The target is an SMI1/KNR4 family protein from Lewinella sp. IMCC34191, or possibly one domain of it.

Target sequence: MDSINRLLDTYSFRQRELRVPLIVSGIESKFGCELPSDYKLFLENYEAFEDFIGNEYVRLWGAEDIIEANTDYQIPLQFFNVLGIGGNGAGEFIGLEYRQYAVDRVIISPLIFTDSNDHIKIGDSFFDFLLRLHKGKDWFE

The site includes an aromatic patch (target F52 and Y57), a stretch with little side-chain bulk (G89 to G91) and a hydrophobic loop (L111 to F113). Nearby lie W61, Y73 and the charged E50, E56, R59, D72 and E92. The binder, a 65-residue miniprotein, meets this surface with two helices and a trailing loop.

Starting binder: SAQEAALATYRALKAQQNALLERYPGVDSQEEIFLDFAERFDALLFSFYGRPFPGGGELRRRRFR

The predicted pose of the binder on its target:
């Protein structure tokens, strides 16, 4: 049985000494959104992550960085209905794309563009996104 | 414009990275290329947005110790 905790234990995820639920609720208040439970579990219990998962380089921001990163890169302003959660070290960010107040998909998109967003779906949920990479899928499968 | 110049640099870095990934298919070479270009893309984003990319560099620091 695969679970998000077992998947996170396979990689270099670092569990926090103290949970940070107030920081996470602050993110929800700042952006007026409800974070999905699997992603909230990560943010509240784990620190920032940066390592390979499968064949891909993955960066996941810690809870302390989410507000500043999204503000500094203007992600919700530039990529309507998207909250950034990390990147791939190749000029793209990973985001949660909302539809009707709930996360519809996980996407990857360039941070530098001129006319349009070339969102690419990389998962149905935060856990699904990580599991796809763990199984060796690339960003386009 | 500054956006157009940054986009041109981004595309050049992607082309260079892709060419190396195609030429060197071994896992260790692939990881080295990703780590090297992560620094180059971070520098581009810092130059364009004026902000460092949050987190990052832990694996690179371990490899260069």
């Amino acid at each position: 049985m695969d679970s998000i905790n077992r998947l996170l234990d396979t990689y270099s995820f670092r569990q926090r000494e103290l949970r940070v639920p107030l920081i996470v609720s602050g993110i929800e208040s700042k952006f007026g959104c409800e974070l999905p439970s699997d992603y909230k579990l990560f943010l509240e219990n784990y620190e920032a992550f940066e390592d390979f998962i499968g064949n891909e380089y993955v960066r996941l921001w810690g809870a302390e960085d989410i507000i500043e990163a999204n503000t500094d890169y203007q992600i919700p302003l530039q990529f309507f209905n998207v909250l950034g959660i990390g990147g791939n070290g190749a000029g793209e960010f990973i985001g949660l794309e909302y539809r009707q107040y709930a996360v519809d998909r996980v996407i990857i998109s360039p941070l530098i563009f001129t006319d349009s967003n070339d969102h690419i779906k990389i998962g149905d949920s935060f856990f699904d996104f990580l599991l796809r990479l763990h199984k060796g899928k690339d960003w386009f499968e | 414009s500054a956006q157009e110049a940054a986009l041109a640099t981004y595309r050049a870095l992607k082309a260079q990275q892709n060419a190396l990934l195609e030429r060197y298919p071994g896992v260790d070479s692939q990881e080295e290329i990703f780590l090297d270009f992560a620094e180059r893309f971070d520098a581009l984003l810092f130059s364009f947005y004026g902000r460092p990319f949050p987190g990052g560099g832990e694996l690179r620091r371990r490899r260069f110790r």

All structures and outcomes here are computed, not measured. Each variant changes the binder and is compared with the reference, the best design so far.

## F37I and F53L

Binder F37 grazes target G89, while F53 lies against target R59, W61, Y73, G87 and L111. The calculation disfavors the variant. I37 makes no lasting contact, and L53 retains only Y73, through packing and a backbone hydrogen bond. Either change could be responsible.

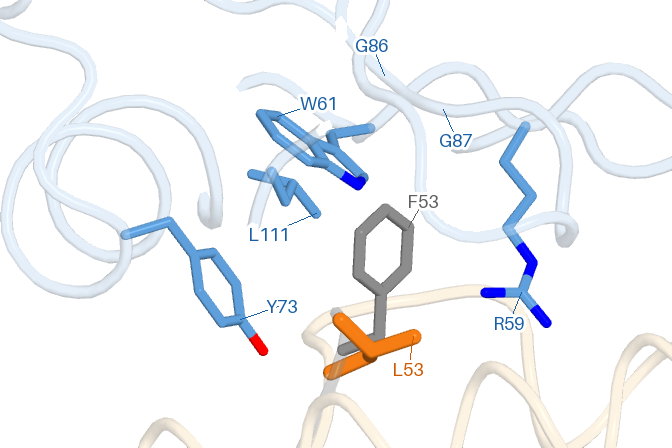
F53L beside target R59, W61, Y73 and L111, with the old side chain gray, the new one orange and target residues blue. Throughout, dashed lines are the polar contacts of just the one model drawn; the text counts only contacts that most of the models share.

## F34E and L44H

Two hydrophobic contacts turn polar: binder F34 on target F52, and L44 on target I112. This pair is strongly disfavored, and no reliable binding mode emerges. Glutamate may be repelled by nearby target E56, and histidine may suit I112 poorly.

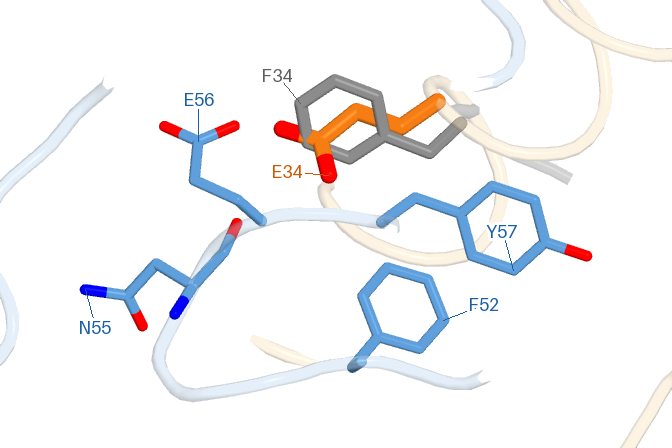
F34E, overlaid on the earlier pose, near target F52, E56 and Y57.

## E31Y and F53A

Binder E31 rests on target F52, and F53 fills the space around target R59, W61 and Y73. The calculation is indifferent. Y31 still packs on F52, A53 only brushes Y73, and binder R51 gains a salt bridge to target E68. Unless the other effects compensate, the ring at 53 matters less than its contacts suggest, so its loss alone may not explain the first variant.

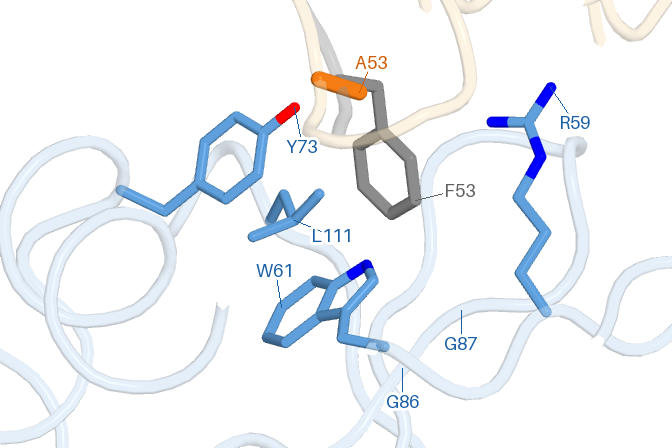
F53A near target R59, W61 and Y73.

## Y10R, L45R and R51W

Binder Y10 touches target G91 and hydrogen-bonds to E92. L45 covers target L111 and I112, and R51 pairs with target D72. The variant is heavily disfavored, with no dependable placement on the target. Burying arginine against the hydrophobic loop is a plausible cost, though all three changes remove contacts.

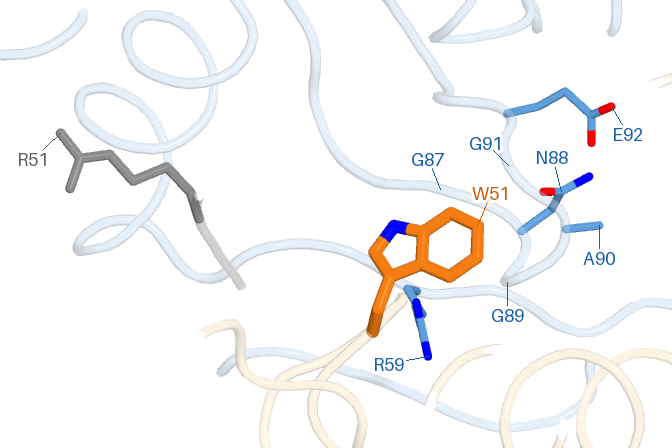
R51W, overlaid on the earlier pose, with target R59 and G87 to E92.

## K14P and Y49R

Binder K14 forms a salt bridge with target E92. Y49 packs on target Y73 and L111 and hydrogen-bonds to the L111 backbone. The calculation strongly disfavors these changes and finds no convincing complex. Proline probably disrupts the first helix, while arginine brings charge to a largely nonpolar contact.

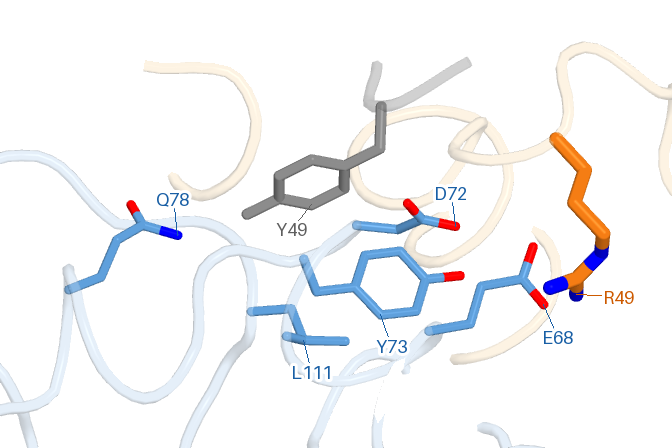
Y49R, overlaid on the earlier pose, near target D72, Y73 and L111.

## Q3M, A6L and R60Q

Binder Q3 skims target I112 and F113, A6 sits on I112, and R60 lies near the like charge of target R59. The combination is disfavored. M3 and Q60 make no steady contact. Binder L6 and Y10 both pack on I112, which binder F48 no longer reaches. Crowding by leucine may outweigh any relief of charge repulsion.

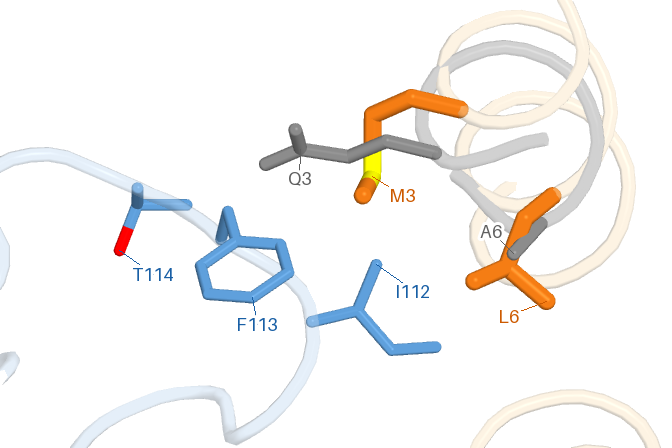
Q3M and A6L beside target I112, F113 and T114.

## F34W and L59M

Binder F34 and L59 both touch target F52, and L59 also meets Y57. The variant is neither favored nor disfavored. W34 spreads over target F52, Y57 and A90, whereas M59 only grazes E50, D51 and Y57. Gain and loss may cancel.

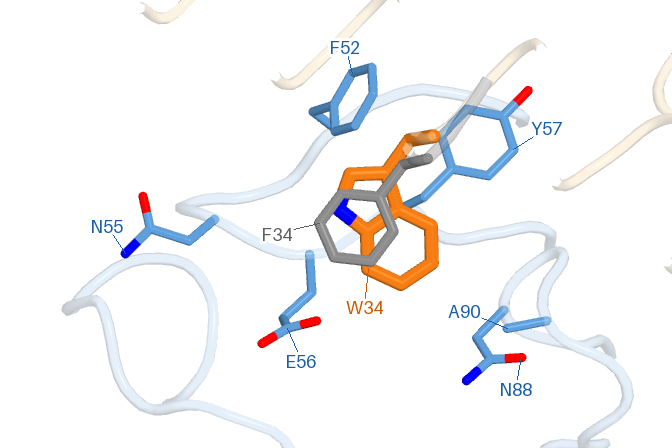
F34W beside target F52, Y57 and A90.

## Y10W and Y49F

Binder Y10 hydrogen-bonds to target E92 beside G91, and Y49 to the target L111 backbone beside Y73. The calculation favors this variant, which becomes the reference. W10 hydrogen-bonds to the target A90 backbone and packs on E92 and P110. F49 gives up its hydrogen bond but touches target Y73, L111 and I112. The indole offers a donor on a broader ring, and phenylalanine avoids burying a hydroxyl. Either could account for the gain.

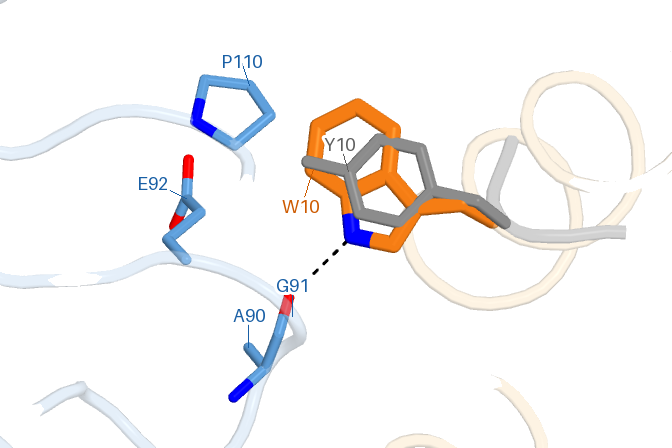
Y10W among target A90, G91, E92 and P110.

## A6L and K14Y

Binder A6 contacts target I112, and K14 pairs with target E92. These changes are sharply disfavored, leaving the binder without a well-defined position. Leucine at 6 has now appeared in two disfavored variants, consistent with limited room there, although tyrosine at 14 may contribute.

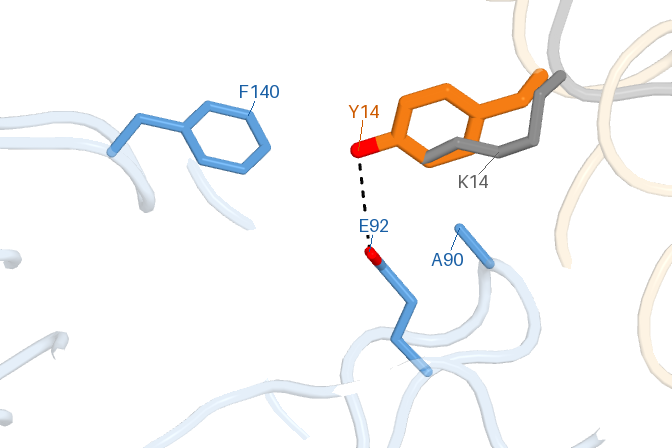
K14Y near target A90, E92 and F140.

## F34K and L59R

Binder F34 and L59 share target F52 and Y57, and L59 also makes a backbone hydrogen bond to target E50. The calculation shows no clear preference. K34 keeps F52, hydrogen-bonds to the target N55 backbone and forms a salt bridge with E56. The new arginine has no stable partner, so the lost leucine contacts may mask a benefit from lysine.

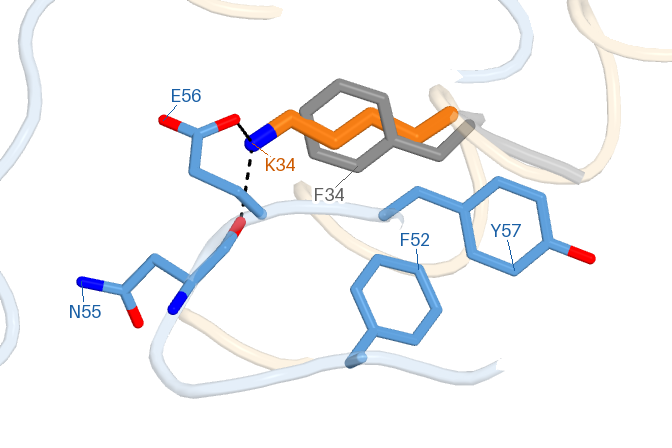
F34K beside target F52, N55 and E56.

## F48Y, F53Y and G56R

Binder F48 lies on target I112, F53 on target R59, W61, Y73 and L111, and G56 scarcely reaches target E50 and R59. The variant is favored and is carried forward as the reference. Y48 keeps I112, Y53 hydrogen-bonds to W61, and R56 forms a salt bridge with E50 despite the nearby positive charge of R59. The new polar pairings plausibly help, but their effects cannot be separated.

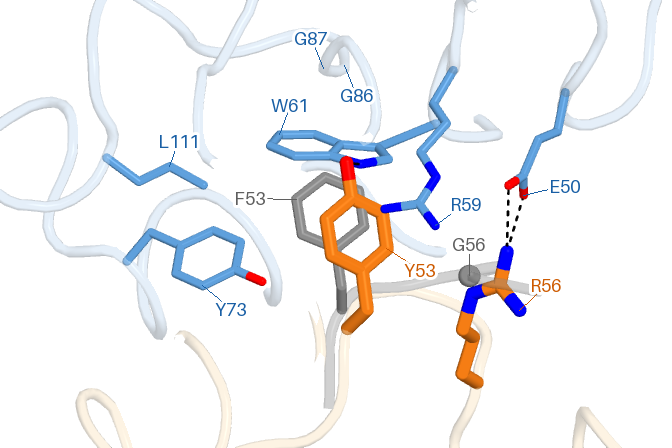
F53Y and G56R among target E50, R59, W61 and Y73.

## D42A, Y48F and F49Y

Binder D42 forms a salt bridge with target R59. Y48 touches target I112, and F49 touches target Y73 and L111. The calculation strongly disfavors the set. A42 loses its partner, F48 stays on I112, and Y49 regains its hydrogen bond to the L111 backbone. Since both aromatic changes restore starting residues, the broken salt bridge is the leading suspect, though the reversions may also cost something.

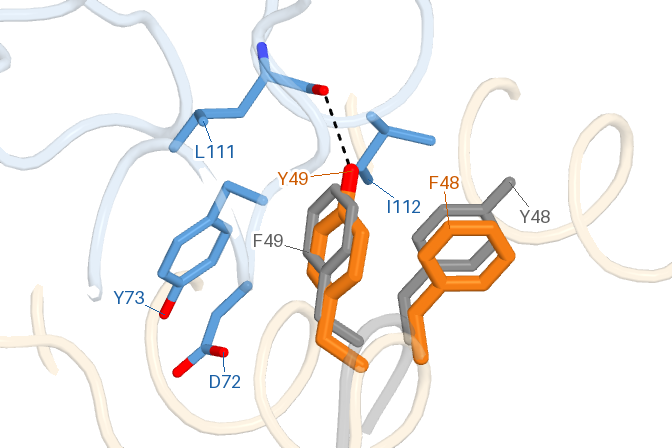
F49Y and Y48F near target Y73, L111 and I112.

## A6G and R11K

Binder A6 rests against target I112, while R11 has no regular target contact. The outcome is essentially unchanged. G6 barely reaches I112, and K11 remains unengaged. Position 6 seems to tolerate shrinking better than growing.

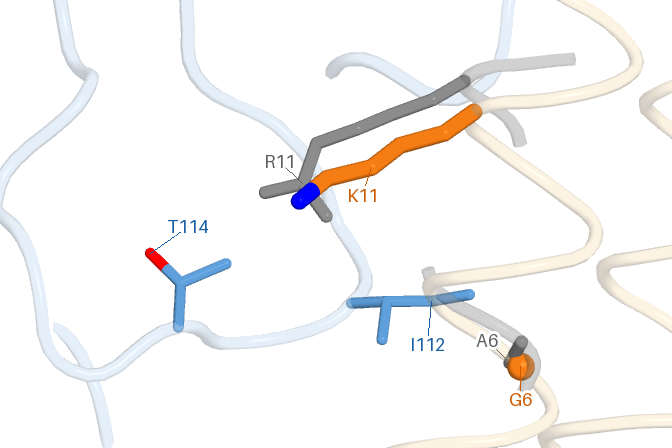
A6G and R11K with target I112 and T114.

## F34K and R51V

Binder F34 packs on target F52, and R51 forms a salt bridge with target D72. Favored by the calculation, this variant becomes the reference. K34 again engages target F52, N55 and E56, while V51 touches D72 without a charge pair. Lysine suits this spot because its hydrocarbon stem can lie on a ring while its tip reaches an acid. Binder L59 is retained this time, which may let that benefit show, but valine could also contribute.

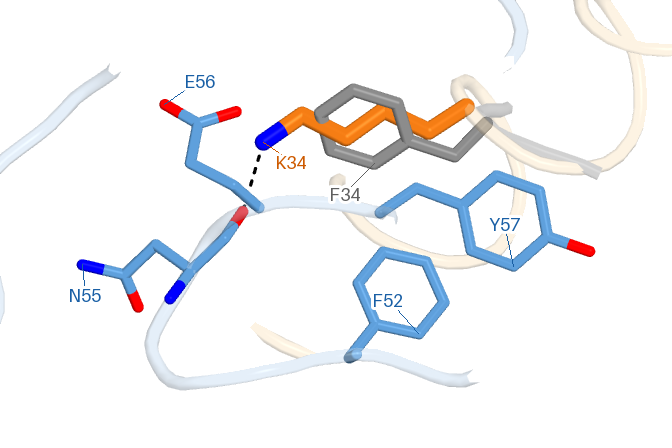
F34K with target F52, N55, E56 and Y57.

## K34H and R56K

Binder K34 contacts target F52, N55 and E56, and R56 pairs with target E50. The calculation rates the variant about level with the reference. The binder shifts: H34 packs on F52 and Y57, K56 has no lasting contact, and binder L35 leaves the aromatic patch. Both salt bridges disappear without a clear penalty, which the contacts do not readily explain.

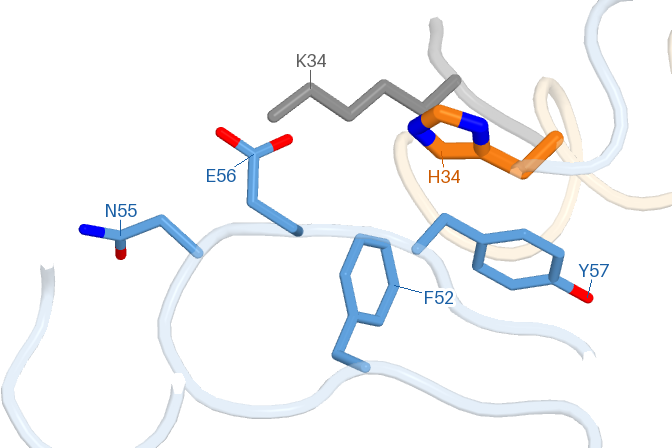
K34H near target F52, E56 and Y57.

## K14W and F41Y

Binder K14 pairs with target E92, and F41 covers target G89, A90 and G91. The variant is neither favored nor disfavored. W14 packs on A90 and E92, while Y41 retains only A90. Packing can apparently replace the salt bridge at 14, so losing that charge is unlikely by itself to explain the earlier proline and tyrosine results.

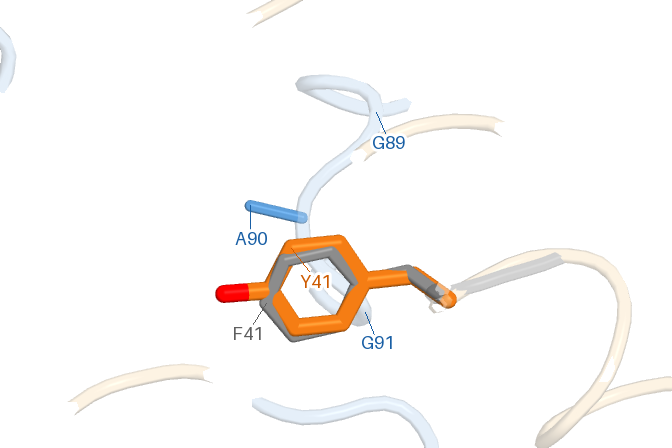
F41Y beside target G89, A90 and G91.

## The resulting design

The best design is the reference reached with F34K and R51V, which also carries Y10W, Y49F, F48Y, F53Y and G56R. The calculation strongly favors it over the start and predicts its interface with confidence.

Final binder: SAQEAALATWRALKAQQNALLERYPGVDSQEEIKLDFAERFDALLFSYFGVPYPGRGELRRRRFR

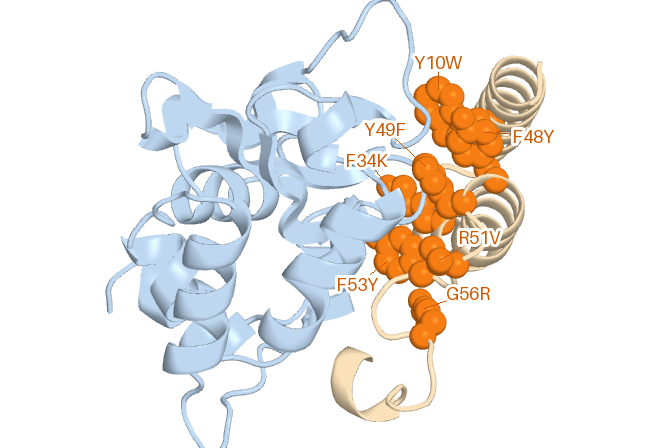
The final complex, with the target pale blue, the binder pale orange and side chains that differ from the start as orange spheres.

## What the target wants

The predictions favor nonpolar cover for target L111 and I112, supplied by binder L7, L44, L45, Y48 and F49, with a small residue at 6. Binder F41 lies over target G89 to G91, with tryptophan at 10 donating a hydrogen bond to the A90 backbone. Binder L35 meets target F52 and Y57.

Around this core, the favored designs keep an acid at binder 42 opposite target R59, the charge pair that appears most important. Lysine at 34, arginine at 56 and tyrosine at 53 complement target E56, E50 and W61, though these positions seem more forgiving, as does 14.

The predictions argue against leucine at 6, proline within the first helix, an acid at 34, alanine at 42, and polar or charged replacements at 44, 45 and 49. Every change was made in combination, so these preferences remain inferences.